The target is a bacterial protein of the carboxymuconolactone decarboxylase family, with the sequence: MSLDAVKLGKDILAALSGSLTEKWPDVKDYGEAEAKKLAQTLVMIATLKATGKINKEQAELHLEMQKNATRMVLMTIEGLGVLSAEAAINSALSAVKDNVNTEIGFTLL

The starting design is a 64-residue minibinder, with the sequence: MKKKIIKKNLKFYEDFLKQLEKAIKSLKSGPDSDPDTRTIVKEYSKMAKEARKEIKKYEKKAKK

Modelled complex:
Amino acid sequence: MSLDAVKLGKDILAALSGSLTEKWPDVKDYGEAEAKKLAQTLVMIATLKATGKINKEQAELHLEMQKNATRMVLMTIEGLGVLSAEAAINSALSAVKDNVNTEIGFTLL
Amino acid sequence: MKKKIIKKNLKFYEDFLKQLEKAIKSLKSGPDSDPDTRTIVKEYSKMAKEARKEIKKYEKKAKK
């Protein structure tokens, strides 16, 4: 497996902090934990897809569930609404899009 | 906090909980007690627990 959860987590975190620059001091600890969870979910999806345990639709479902869980955490920050949290998460995942899609073998991100 | 924002956030949590409950039910109704399926159910159940907690918080806010 060429996906590395630690590197993915670092890349996602960097992009997330850049998307939430003004709010970052308020979300830093949450953002670090959530970037790690997103990365771990991507590695899990890659593993289960590669071993035939899930199909594309199930992979998309697992990602959607983790993205929503992360939105739920980010929404605890005053002034960060539902749409802003979603946009920040999607922007952060864009930073690892090519690496993830290539490794998984289909467009997940 | 304005009622429109509280209502929008509450709707998000409620929709997410419905998605989670549907997914959990579907995974449990399969013939398979596969360890990976059990792990996924466990994670979705944890997410559902957090969503219920947030719903309770936002329901209290909506009463103010």

The site centers on a helical stretch of the target, where M65, A69, M72 and M75 form a greasy surface bordered by polar H62, Q66, N68 and R71. Target L48 and K53 lie toward one end, and a loop leading to V82 lies at the other. The binder meets this surface with N9, F12, Y13, F16, Q19 and L20 from its first helix, and D36, I40, Y44, M47, E50 and E54 from its second.

All structures and effects on binding come from computational prediction, not measurement. Each mutant is compared with the baseline, the best design up to that point, and its changes are dropped unless it becomes the new baseline.

## Mutant 1

F12->Y with Y44->L has a large predicted cost for complex formation. In the baseline, binder F12 rests against target N68, R71, M72 and M75, while binder Y44 hydrogen-bonds to target H62 and covers M65. Leucine cannot make that bond, and tyrosine brings a hydroxyl to a largely greasy patch. The mutant cannot be placed reliably, so either change could be responsible.

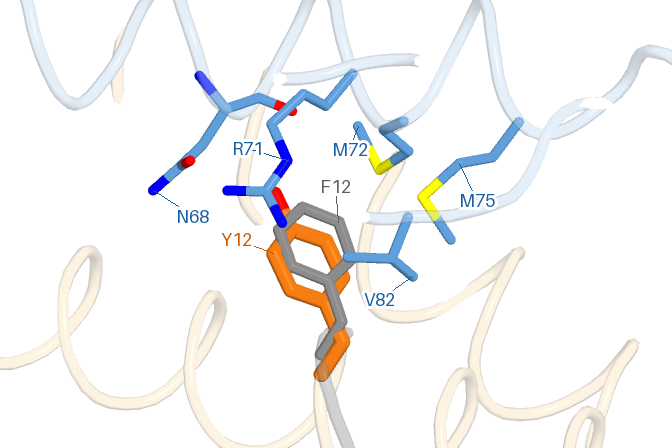
F12->Y laid onto the baseline pose beside target N68, R71, M72 and M75, with the old side chain gray, the new one orange and target residues blue. In every panel, a dashed line is a polar contact in that particular model; the discussion ignores those that don't recur across predictions.

## Mutant 2

The model suggests that Y13->F with D36->L leaves affinity about where it was. Binder F13 keeps the tyrosine's contacts with target M72 and M75. Binder L36 gives up the salt bridge to target K53 but lies against both K53 and L48, so nonpolar contact may offset the lost charge pair.

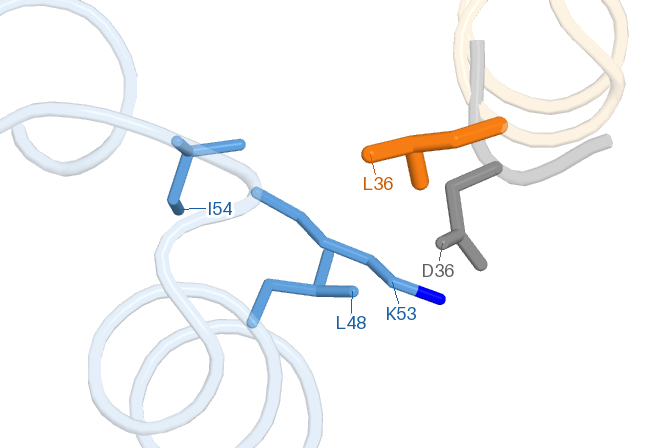
D36->L beside target L48, K53 and I54.

## Mutant 3

Y13->F with L20->S is predicted to be unfavorable. Binder F13 again holds target M72 and M75, but the small, polar S20 only grazes target M65, which leucine covered. Since Y13->F was part of a neutral pair in mutant 2, serine is the likelier cause.

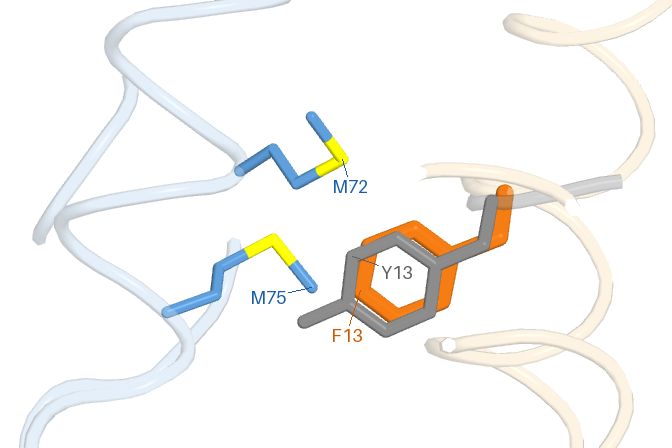
Y13->F beside target M72 and M75.

## Mutant 4

With N9->K and E50->D, modelled binding appears enhanced, and this mutant becomes the baseline. Binder N9 simply touched target M75. The longer lysine keeps that contact and hydrogen-bonds to the backbone of target M75 and L80, where the helix gives way to a loop. Binder D50 meets target M72 as the glutamate did. The new bonds plausibly explain the gain, although neither change is tested alone.

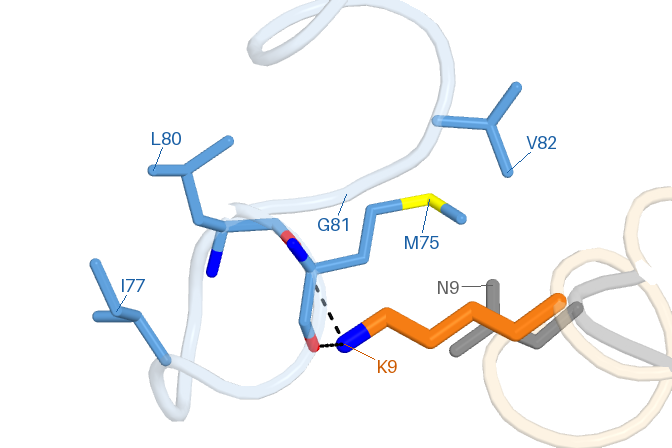
N9->K beside target M75, I77, L80, G81 and V82.

## Mutant 5

The F12->P and M47->H substitutions sharply reduce predicted affinity. Binder P12 reaches target M75 and V82 but leaves N68, R71 and M72, and proline is apt to distort a helix. Binder H47 retains only target A69, whereas methionine also spanned M65 and Q66. Binder D50 and E54 lose target M72 as well, suggesting a wider loosening.

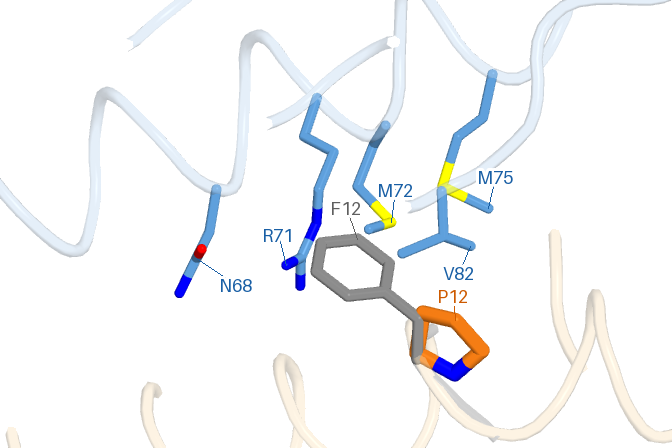
F12->P beside target N68, R71, M72, M75 and V82.

## Mutant 6

L20->A with E43->I makes no clear difference to predicted complex formation. Binder A20 keeps only a trace of the contact with target M65, while I43 brushes target M44, where the glutamate had no steady partner. Either position 20 tolerates a small nonpolar residue or the isoleucine compensates for it.

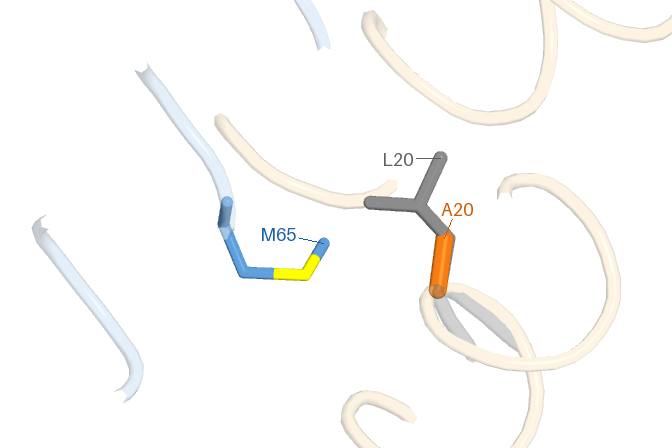
L20->A beside target M65.

## Mutant 7

The model puts affinity far lower with F12->R and L20->N, and finds no dependable arrangement of the complex. Binder R12 would bring a positive charge close to target R71, and N20 would set a polar amide against target M65. Both are plausible liabilities, but no contacts are available to separate them.

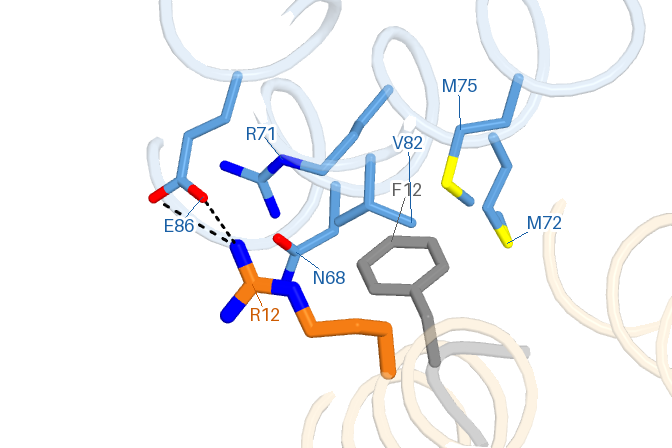
F12->R beside target R71, M72, M75 and E86.

## Mutant 8

Q19->I with A51->P is strongly unfavorable in the prediction. Binder I19 still meets target M65 but cannot repeat the glutamine's hydrogen bond to target N68. Binder P51 presses closer to target M72 than alanine did and may kink the second helix. Despite new contacts elsewhere, binder M47 loses target M65 and Q66, and binder K9 loses its bond to the target M75 backbone.

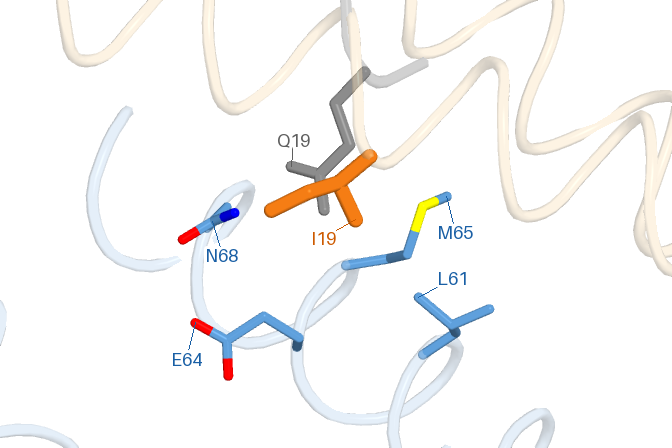
Q19->I beside target L61, E64, M65 and N68.

## Mutant 9

In the presence of L20->V and Y44->N, computed binding appears greatly diminished, and the binder's placement is uncertain. Both original residues lie against target M65, and both replacements are shorter. Asparagine can form hydrogen bonds, but probably lacks the reach to take over the tyrosine's bond to target H62.

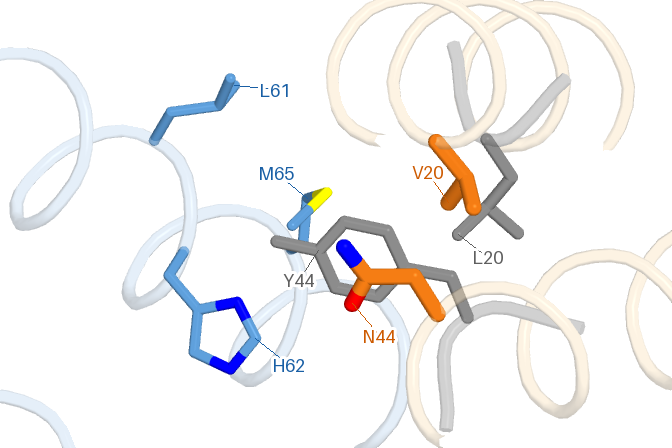
Y44->N and L20->V beside target L61, H62 and M65.

## Mutant 10

The F12->W and Q19->I substitutions reduce predicted affinity. Binder W12 keeps all the phenylalanine's partners and adds target V82, but binder F16 loses target M65, and I19 again lacks the bond to target N68. The bulkier ring may displace its neighbor, or the missing bond may outweigh the added contact.

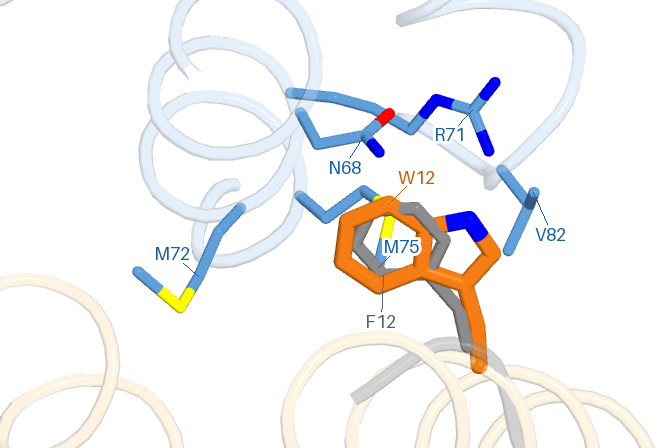
F12->W beside target N68, R71, M72, M75 and V82.

## Mutant 11

K9->L with D36->N brings a large predicted loss in complex formation. Binder L9 still touches target M75, but its side chain cannot bond to the backbone of target M75 or L80. Binder N36 keeps target L48 and loses the salt bridge to K53. Because that bridge was given up without net cost in mutant 2, the lysine is the stronger suspect, though asparagine also lacks the K53 contact that leucine made there.

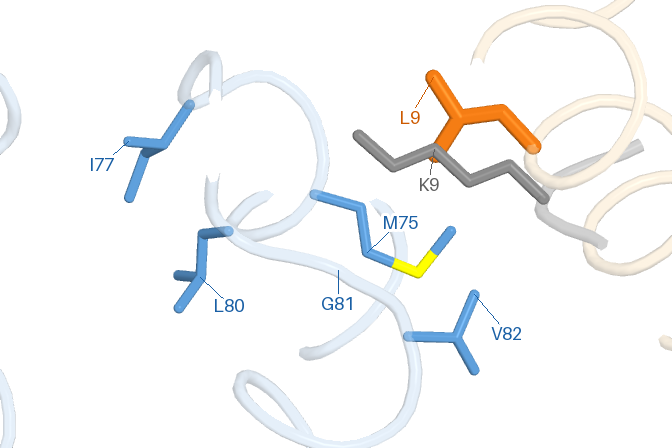
K9->L beside target M75, I77, L80, G81 and V82.

## Mutant 12

The model suggests that F16->L with A51->E leaves affinity much lower than before, with no trustworthy pose. In the baseline, binder F16 sits at the center of the site, among target M65, N68, A69 and M72. Leucine probably fills this space less fully, while binder E51 would put a charge next to target M72.

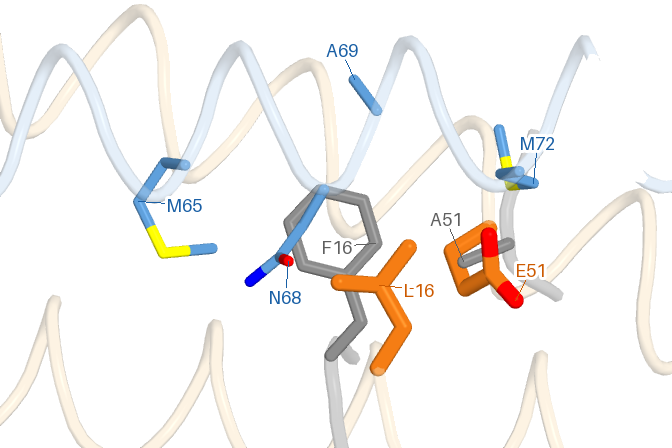
F16->L and A51->E beside target M65, N68, A69 and M72.

## Mutant 13

F16->L with Y44->Q is also predicted to be highly unfavorable, and the complex is again poorly defined. The pair removes two binder rings from around target M65, and the flexible glutamine may not hold target H62 as tyrosine does. The recurrence of F16->L points to a need for the central ring without proving it.

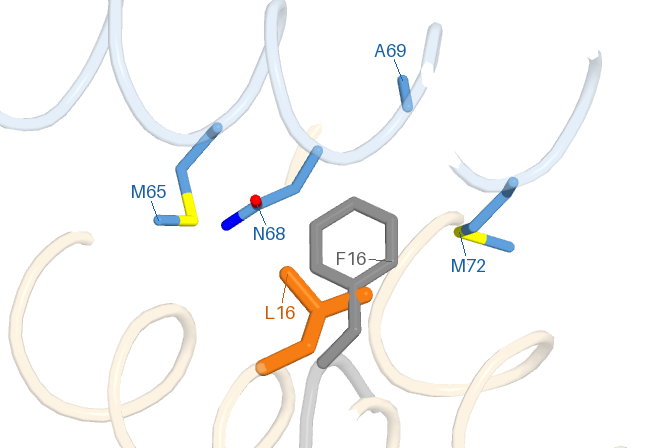
F16->L beside target M65, N68, A69 and M72.

## Mutant 14

With F12->I and L20->F, modelled binding appears much weaker. Binder I12 contacts target M75 and V82 but not N68, R71 or M72. The larger F20 extends from target M65 to N68, while binder F16 leaves target M65 and A69 for R71. The changes seem to shift the central ring out of its seat.

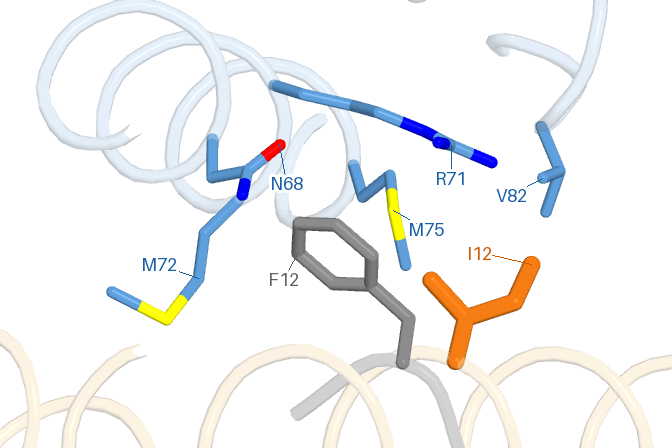
F12->I beside target N68, R71, M72, M75 and V82.

## Mutant 15

The Q19->V and Y44->D substitutions greatly reduce predicted affinity, and the binder finds no well-defined position. Valine at binder position 19 cannot hydrogen-bond to target N68. Aspartate at binder position 44 swaps the ring that covered target M65 and reached H62 for a short, charged group. Their separate costs are unknown.

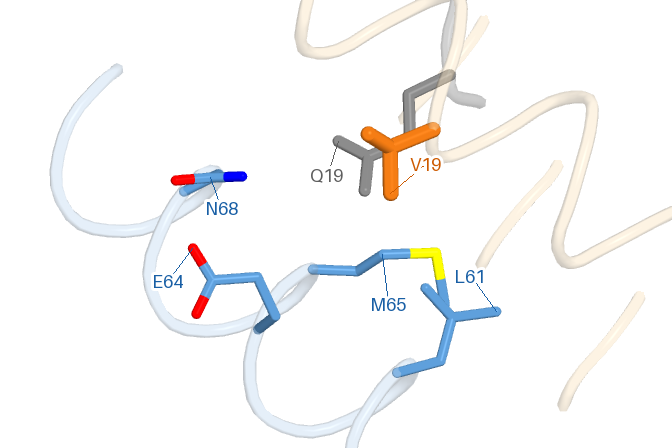
Q19->V beside target L61, E64, M65 and N68.

## Mutant 16

For Y13->L with A51->R, the predicted consequence for complex formation is a large loss. Binder L13 keeps target M72 but no longer reaches M75. Binder R51 lies against target M72, while the nearby binder M47 loses target M65, Q66 and A69. As with proline, replacing the small A51 may keep the second helix from seating closely.

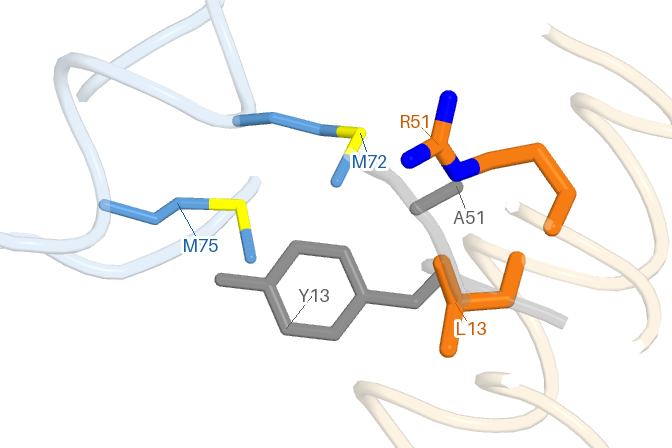
Y13->L and A51->R beside target M72 and M75.

## Mutant 17

The model suggests that E54->N with Y58->F raises affinity, and this mutant becomes the baseline. Binder N54 trades a firm contact with target M72 for light ones with M72 and T76. Binder F58 skims target M75, as tyrosine did, and also T76. Binder Y13 gains a hydrogen bond to the target M72 backbone. That bond may contribute, as may the removal of a charge and a hydroxyl near the methionines.

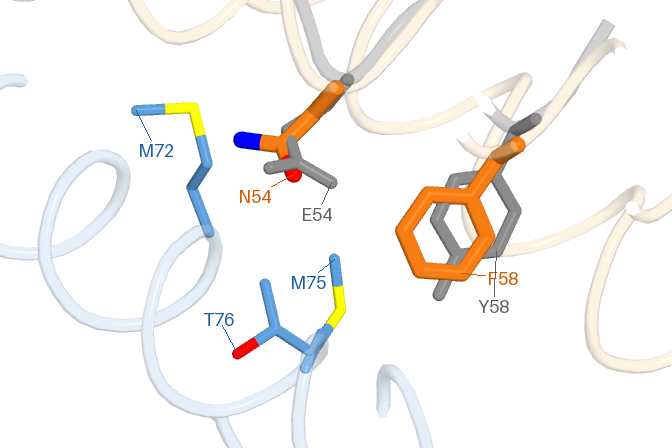
E54->N and Y58->F beside target M72, M75 and T76.

## Mutant 18

I5->E with E43->I is predicted to be favorable, and both changes enter the baseline. Neither original residue had a steady partner on the target. Binder E5 now lightly touches target G81 and V82, and binder I43 does the same with target M44. Such faint contacts do not readily explain the gain.

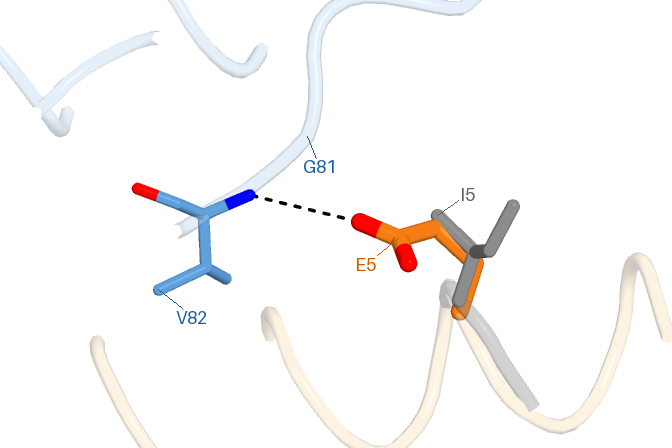
I5->E beside target G81 and V82.

## Mutant 19

In the presence of E5->T and F12->N, computed binding appears essentially unaffected, so the baseline stands. Binder T5 has no steady target contact. Binder N12 leaves target N68 and M72 but hydrogen-bonds to R71 and meets M75 and V82, while binder K9 adds a bond to the target I77 backbone. These polar contacts may make up for the ring, which is evidently not indispensable in this background.

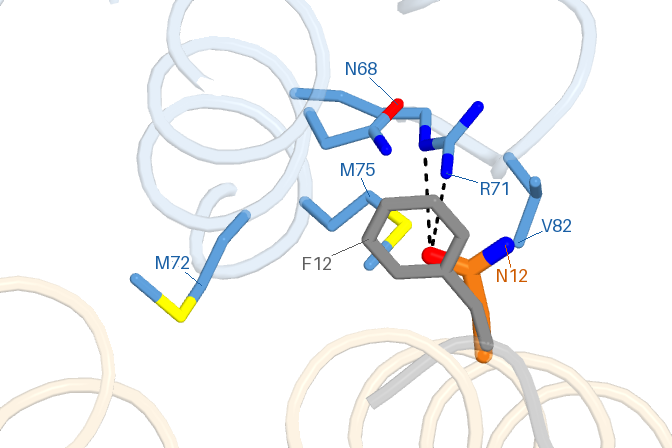
F12->N beside target N68, R71, M72, M75 and V82.

## The resulting design

The best design overall is mutant 18, which carries I5->E, N9->K, E43->I, E50->D, E54->N and Y58->F. It is predicted to bind far better than the starting design, with a confidently modelled interface.

Its sequence is: MKKKEIKKKLKFYEDFLKQLEKAIKSLKSGPDSDPDTRTIVKIYSKMAKDARKNIKKFEKKAKK

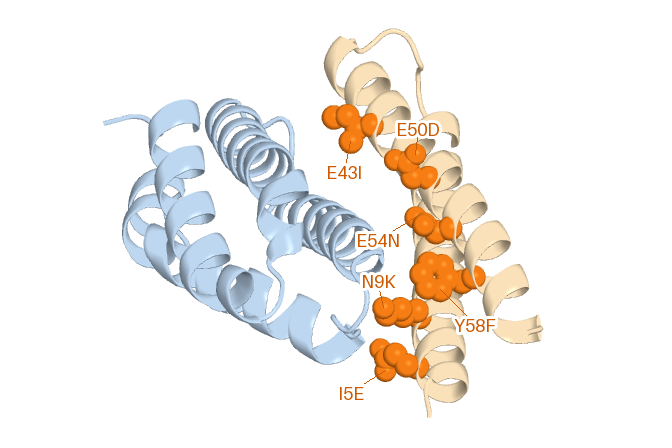
The whole complex, with the target pale blue, the binder pale orange and side chains that differ from the start as orange spheres.

## What the target asks of a binder

Because every mutant carries two changes, preferences at single positions are inferences. The predictions favor a nonpolar core over target M65, A69, M72 and M75, built from binder F16, an aromatic residue at 13 and the long, flexible M47. Binder Y44 both covers target M65 and bonds to H62, and every mutant that replaces it fares much worse. Phenylalanine suits binder position 12, where asparagine is the only alternative seen without a net loss. Leucine suits position 20, with alanine possibly tolerated.

Around this core, the predictions favor side chains that reach specific polar partners: binder K9 for the backbone of target M75 and L80, Y13 for the backbone of target M72, and Q19 for target N68. Binder position 36, beside target L48 and K53, appears to accept aspartate or leucine. Binder E5, I43, D50, N54 and F58 accompany predicted gains, though their individual roles are unresolved.

The predictions argue against proline in either helix, anything larger than alanine at binder position 51, polar or bulky residues at 20, leucine at 9 or 16, and branched nonpolar residues at 19.